The target was an LGFP repeat-containing protein from Cellulosimicrobium.

Target sequence: ACAQRFERGTLTYRPGTPTVYVIGALHTAWQKEGAESGAFGFPTGAERRSGSHTLQDFERGVLVFTPQATVLRLRTEIAQAWRTNQARLGFPLADEVRVGTDRSQRFERGSVVVRANGSVVISAP

Starting minibinder: QTYGELADEYAEEIDSKNLSYDEAREYGSRINADVIKAQREGKDSSKLDAVYIKLAKVILTAN

Co-folded model of the target and the binder:
């Protein structure tokens, strides 16, 4: 697997999988996380629009570019929960926060909490 | 229509237009979705990959 840097972004390649780029605000946020060597790892698909948001999936999370021109981070278990519950939850409103030993992230219509023991609790209508 | 023929159509559309940065990104997303679809079907995606990469390099190096 490799990554090639360009002026406006990074092109990533992994043998046997599609080549994809990371650009714009998603690229800036991804680089701040350590790029392909960081918390999110390599992108697993191209950027895609979903309503007024632009998303990109990574090995260990999702980066979300909002209509307010901010980038929000869905990490690991929260990203996995969101991928299968997006319609119920809506888009993220903020980055996750620590609540005691739990990780909590707010969404338009609910929240996702990851307990210290790894259990994932989804609160949505 | 084969994925190779689809790739040729994408290439022709892209070459025939003065795509804005945002339009080029939209084509990139569409082509990538078709690459993934071809791979899930066990079909050759190499021509789609090539179009995507050519487009990506333009996007990534735009003046």
């Amino acid at each position: 697997a490799c990554a090639q840097r360009f002026e406006r972004g990074t092109l990533t390649y992994r043998p046997g999988t599609p080549t994809v780029y990371v650009i714009g605000a998603l690229h800036t946020a991804w680089q701040k996380e350590g790029a392909e060597s960081g918390a999110f790892g390599f992108p697993t698909g191209a950027e895609r629009r979903s309503g007024s948001h632009t998303l990109q999936d990574f090995e260990r999370g999702v980066l979300v570019f909002t209509p307010q021109a901010t980038v929000l981070r869905l990490r690991t278990e929260i990203a996995q929960a969101w991928r299968t519950n997006q319609a119920r939850l809506g888009f993220p409103l903020a980055d996750e926060v620590r609540v005691g030993t739990d990780r909590s992230q707010r969404f338009e219509r609910g929240s996702v909490v990851v307990r210290a023991n790894g259990s994932v609790v989804i609160s949505a209508p | 229509q084969t994925y190779g023929e689809l790739a040729d159509e994408y290439a022709e559309e892209i070459d025939s237009k003065n795509l804005s940065y945002d339009e080029a990104r939209e084509y990139g997303s569409r082509i990538n979705a078709d690459v993934i679809k071809a791979q899930r079907e066990g079909k050759d995606s190499s021509k789609l990959d090539a179009v995507y990469i050519k487009l990506a390099k333009v996007i990534l190096t735009a003046n």

The structures and binding effects described here, however plausible, were computed rather than measured.

## Round 1

The binder variant with Y52H, I59E and L60I was one to drop, predicted to bind far worse than the starting design. Originally, all three helix 3 residues had rested against target Y21. Binder Y52 had also hydrogen-bonded to its backbone, while L60 reached target F6, G9 and L11. The variant could not be placed reliably. A charge in this greasy patch may have been costly, but no substitution was tested alone.

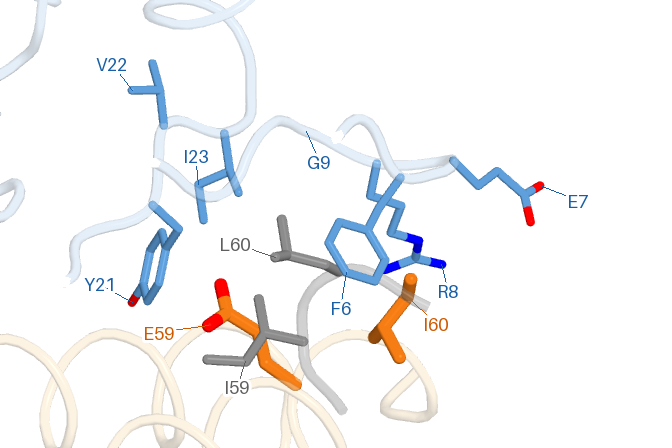
L60I and I59E overlaid on the earlier pose near target F6, R8 and Y21, with old side chains gray, new ones orange and target residues blue. Throughout, dashed lines are the polar contacts of just the one model drawn; the text counts only contacts that most of the models share.

## Round 2

With Q39M made, the binder was predicted to bind better. On helix 2, the glutamine had touched only target P18, whereas methionine lay along G16, T17 and P18. A flexible, nonpolar side chain probably suited the proline ring and its loop. This variant became the running best.

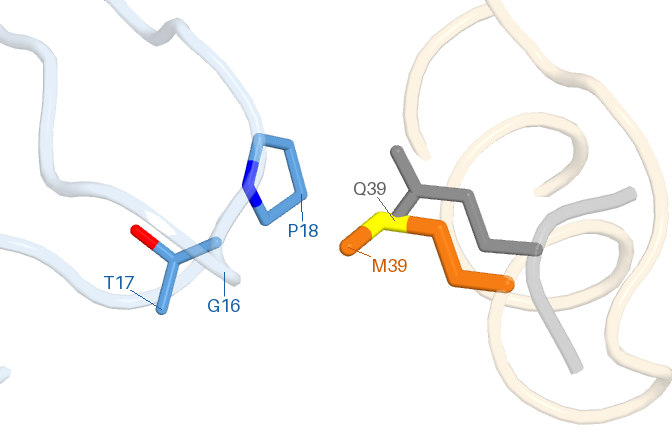
Q39M beside target G16, T17 and P18.

## Round 3

The computed verdict on S29G with T61H was reduced binding. Binder S29 had hydrogen-bonded to the backbone of target E47, and binder T61 had leaned on target F6. No dependable pose emerged, and the pair was discarded. Glycine removed the hydroxyl and may have loosened helix 2, while histidine may have fitted poorly against the phenyl ring.

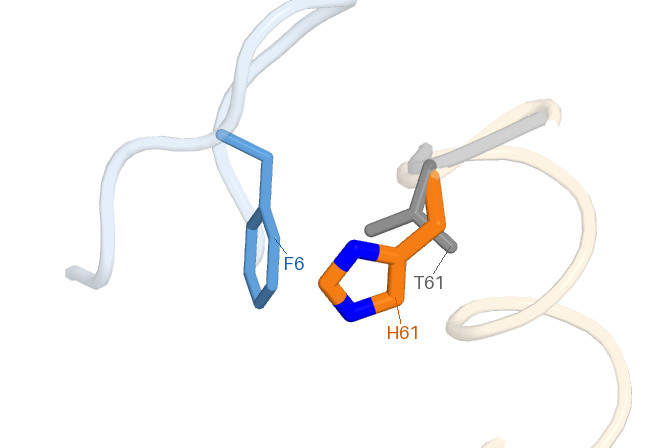
T61H beside target F6.

## Round 4

When introduced into the running best, N18D, A24K and S45D impaired predicted binding. Positions 18 and 45 sat in binder loops and 24 on helix 2, none in steady contact with the target before or after. Elsewhere, target I23 traded its contact with binder R25 for one with L60. That shift did not clearly explain the loss, and the set was left behind.

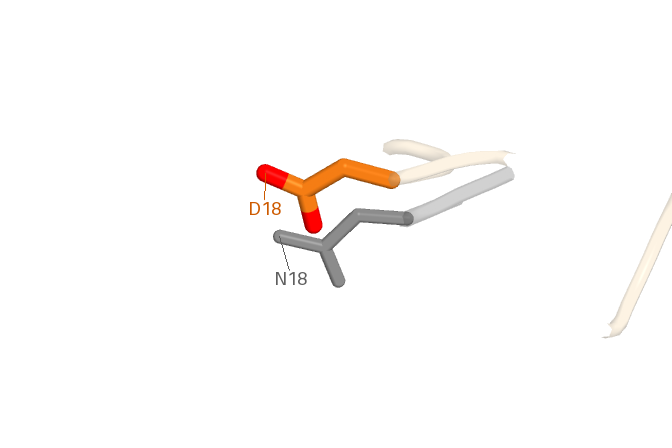
N18D, with no target residue near enough to draw.

## Round 5

Once Y21V and A62G were made, the binder was expected to grip more loosely than the running best. The binder's own Y21, on helix 2, had lain against target R8, and the backbone of loop residue A62 had hydrogen-bonded to that arginine. Valine made no lasting contact, and glycine only grazed it. Binder R25 also left target I23, and binder S29 lost its bond to target E47. Any of these losses could have contributed, and the variant was dropped.

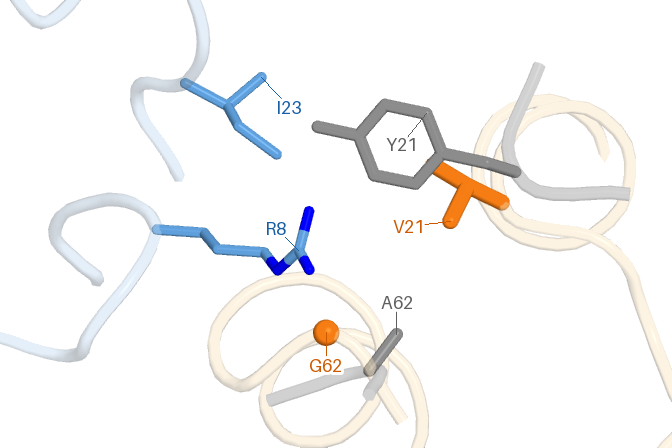
A62G and Y21V with target R8 and I23.

## Round 6

Predicted affinity for the K57A, A62F and N63E variant stayed about the same. Alanine gave up the contact between binder K57 and target F6. At the binder's tail, position 62 kept its hydrogen bond to target R8, as a backbone interaction can despite a new side chain, and position 63 still only brushed R8. The running best stood.

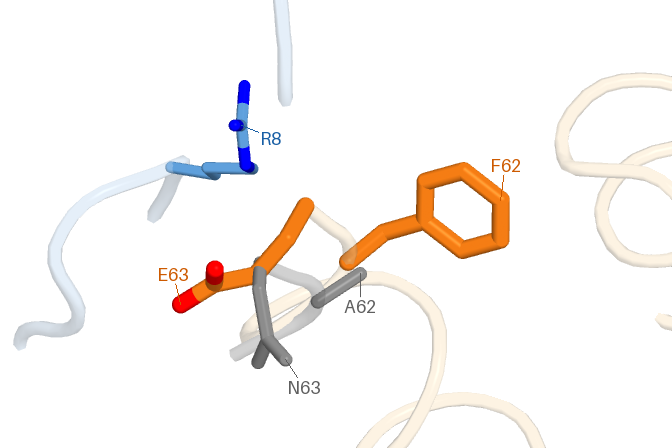
A62F and N63E near target R8.

## Round 7

The N32Y and Y52D variant was another to discard, with far weaker modelled binding. Binder N32 had nestled against target A46 and hydrogen-bonded to its backbone, while binder Y52 had covered target T19, V20 and Y21. With no trustworthy pose, the reasons were inferences: a short, charged aspartate could hardly replace an aromatic ring, and tyrosine may have been too bulky at 32.

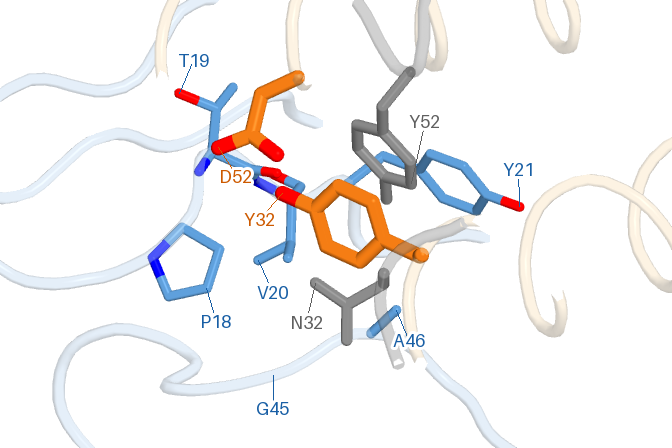
N32Y and Y52D overlaid on the earlier pose near target T19, V20, Y21 and A46.

## Round 8

With Y21W, M39Y and I59W made, the binder was predicted to bind far worse. The old residues had met target R8, the G16 to P18 loop and target Y21, respectively. Each replacement was a larger aromatic, so crowding was a plausible cause, though the complex was too uncertain to show it. None was kept.

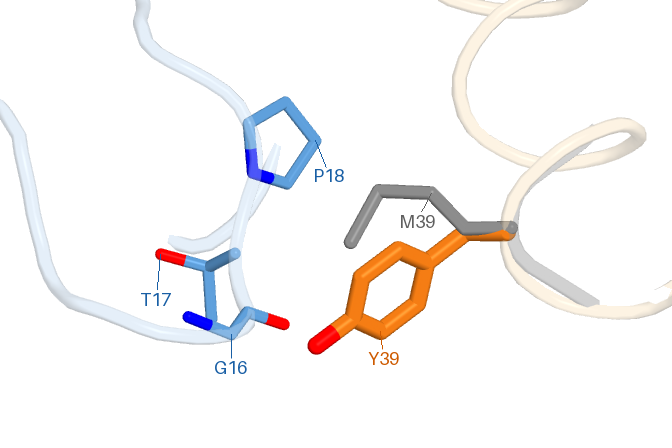
M39Y overlaid on the earlier pose beside target G16, T17 and P18.

## Round 9

The verdict on G28A, S46K and A62G was improved predicted binding. On helix 2, G28 had scarcely reached target Y21, but alanine settled against it. Binder position 46 made no steady contact either way, G62 gave up the hydrogen bond to target R8, and binder R25 slipped off target I23. The added methyl at 28 may have filled a gap and steadied the helix, although its effect was not isolated. All three substitutions were carried forward.

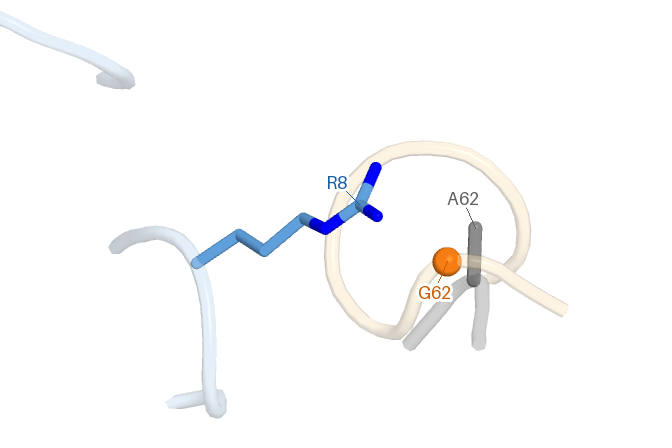
A62G near target R8.

## Round 10

Introduced together, R25Q, N32H and Y52S severely impaired modelled binding. Binder R25 had formed a salt bridge with target E47, N32 had engaged target A46, and Y52 had spanned target T19 to Y21. The variant found no convincing placement and was rejected. Losing both a positive charge and a broad aromatic surface probably hurt.

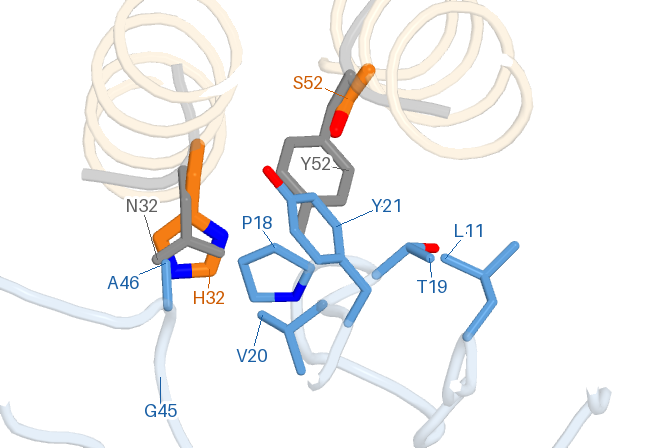
N32H and Y52S with target T19, V20, Y21 and A46.

## Round 11

Once R25S and L60A were made, the predicted grip was far looser than that of the running best. Serine could not replace the salt bridge to target E47, and alanine lacked the reach of a leucine that had touched target F6, G9, L11 and Y21. The binding geometry was unresolved, but either shortening might have removed an anchor. Both were discarded.

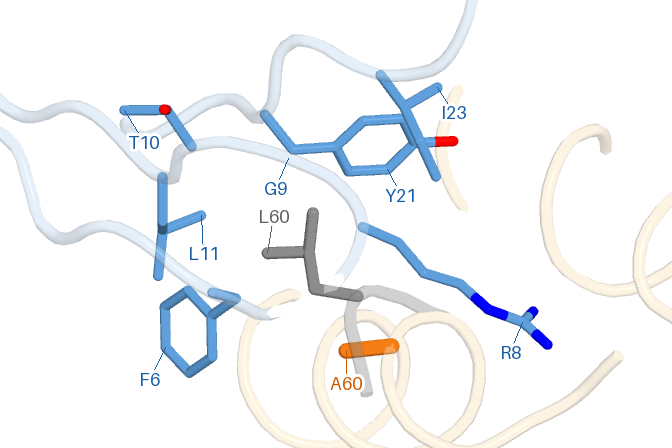
L60A overlaid on the earlier pose among target F6, G9, L11 and Y21.

## Round 12

Predicted affinity for the A24K and K54R variant went up. Neither binder position, on helices 2 and 3 respectively, held a steady target contact before or after, so the contacts did not explain the gain. A24K had been in the losing set of round 4, a reminder that a group's outcome says little about each member. Both substitutions joined the running best.

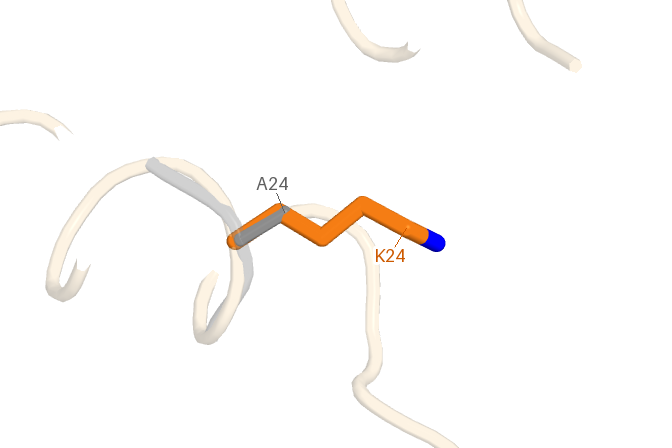
A24K, with no target residue close enough to show.

## Round 13

The R25K and N32F variant was not a keeper, as computed binding fell sharply. In the running best, R25 touched target I23 and paired with E47, while N32 bonded to the backbone of target A46. No reliable complex was obtained. Lysine kept the charge but changed its reach and shape, and phenylalanine's side chain could not make the hydrogen bond, so either might have been responsible.

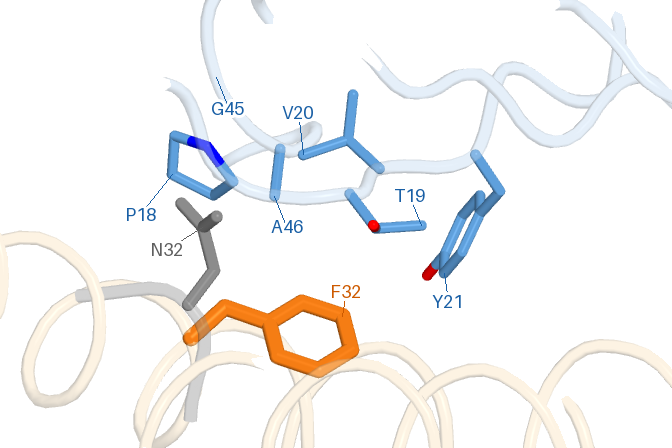
N32F overlaid on the earlier pose near target P18, Y21, G45 and A46.

## Round 14

With D15N made, the binder was expected to bind worse. This helix 1 position had no stable target contact as either aspartate or asparagine. Removing the charge may have acted through the binder's own fold, but the contacts offered no explanation. D15 stayed.

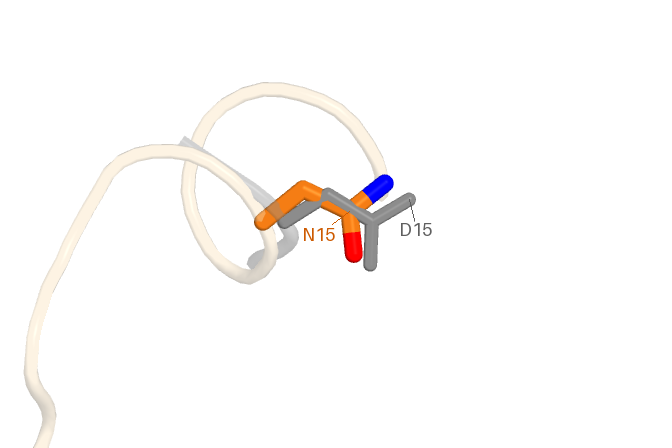
D15N, with no target residue within drawing range.

## Round 15

The modelled verdict on N18D, Y21V and V35I was improved binding. On helix 2, isoleucine retained valine's contact with target P18, perhaps fitting more snugly with its extra carbon. Binder position 18 remained out of steady contact, and binder position 21 lost only glancing touches with target R8 and I23. N18D and Y21V had each appeared in losing sets, but the background had changed, so V35I could not take sole credit. All three were kept.

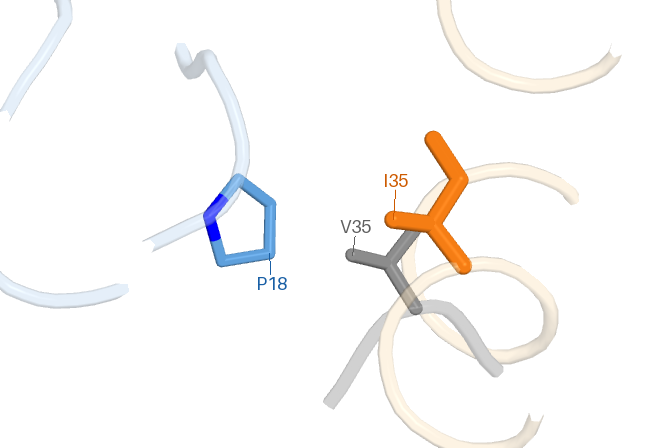
V35I beside target P18.

## Round 16

When introduced into this binder, R25N, E26N and L60F greatly weakened predicted binding. R25 had paired with target E47, E26 had only skimmed target R49, and L60 had sat among target F6, G9, L11, Y21 and I23. The variant had no credible pose and was dropped. The lost charge at 25 or an oversized ring at 60 seemed the likeliest cause.

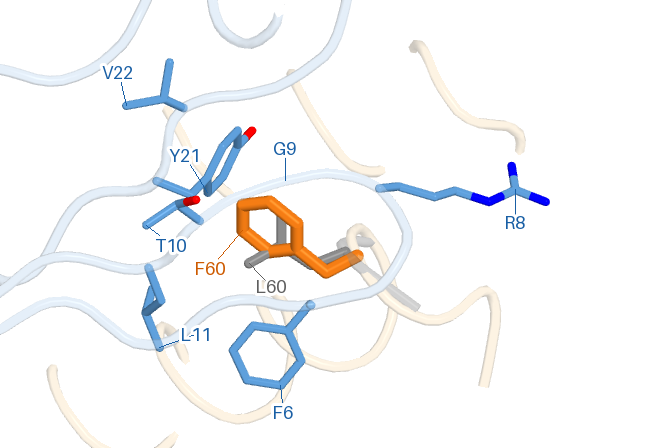
L60F overlaid on the earlier pose among target F6, G9, L11 and Y21.

## The design and its lessons

The overall best came from round 15 and was predicted to bind far better than the start, with a confidently modelled interface. It carried N18D, Y21V, A24K, G28A, V35I, Q39M, S46K, K54R and A62G.

Final sequence: QTYGELADEYAEEIDSKDLSVDEKREYASRINADIIKAMREGKDSKKLDAVYIRLAKVILTGN

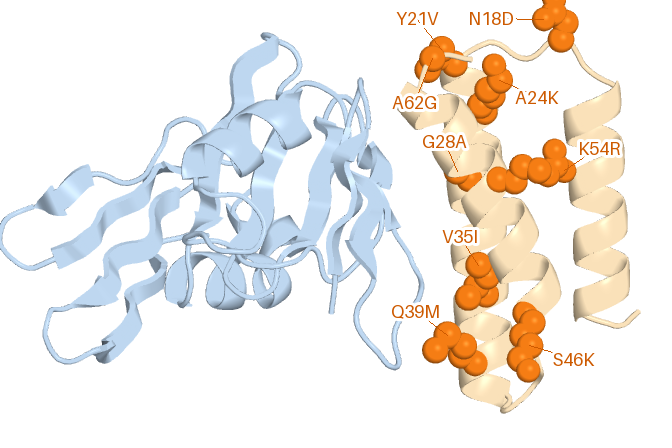
The whole final complex, with the target pale blue, the binder pale orange and side chains that differ from the start as orange spheres.

The predictions favored a close, largely nonpolar fit around target Y21 and F6. Binder helix 3 supplied most of it through an aromatic Y52 and an aliphatic L60, both also hydrogen-bonded to the target backbone, supported by I53, A56, K57, I59 and T61. On helix 2, the favored design had arginine at 25 for target E47, a small alanine at 28 against target Y21, a compact asparagine at 32 beside target A46, and nonpolar isoleucine and methionine at 35 and 39 over target P18.

Every large predicted loss involved changing at least one of binder positions 25, 32, 52, 59 and 60, though always alongside other substitutions. With that caution, the predictions favored modest nonpolar additions around this core, and argued against shrinking its anchors, replacing its arginine, or putting acids or bulkier rings into it.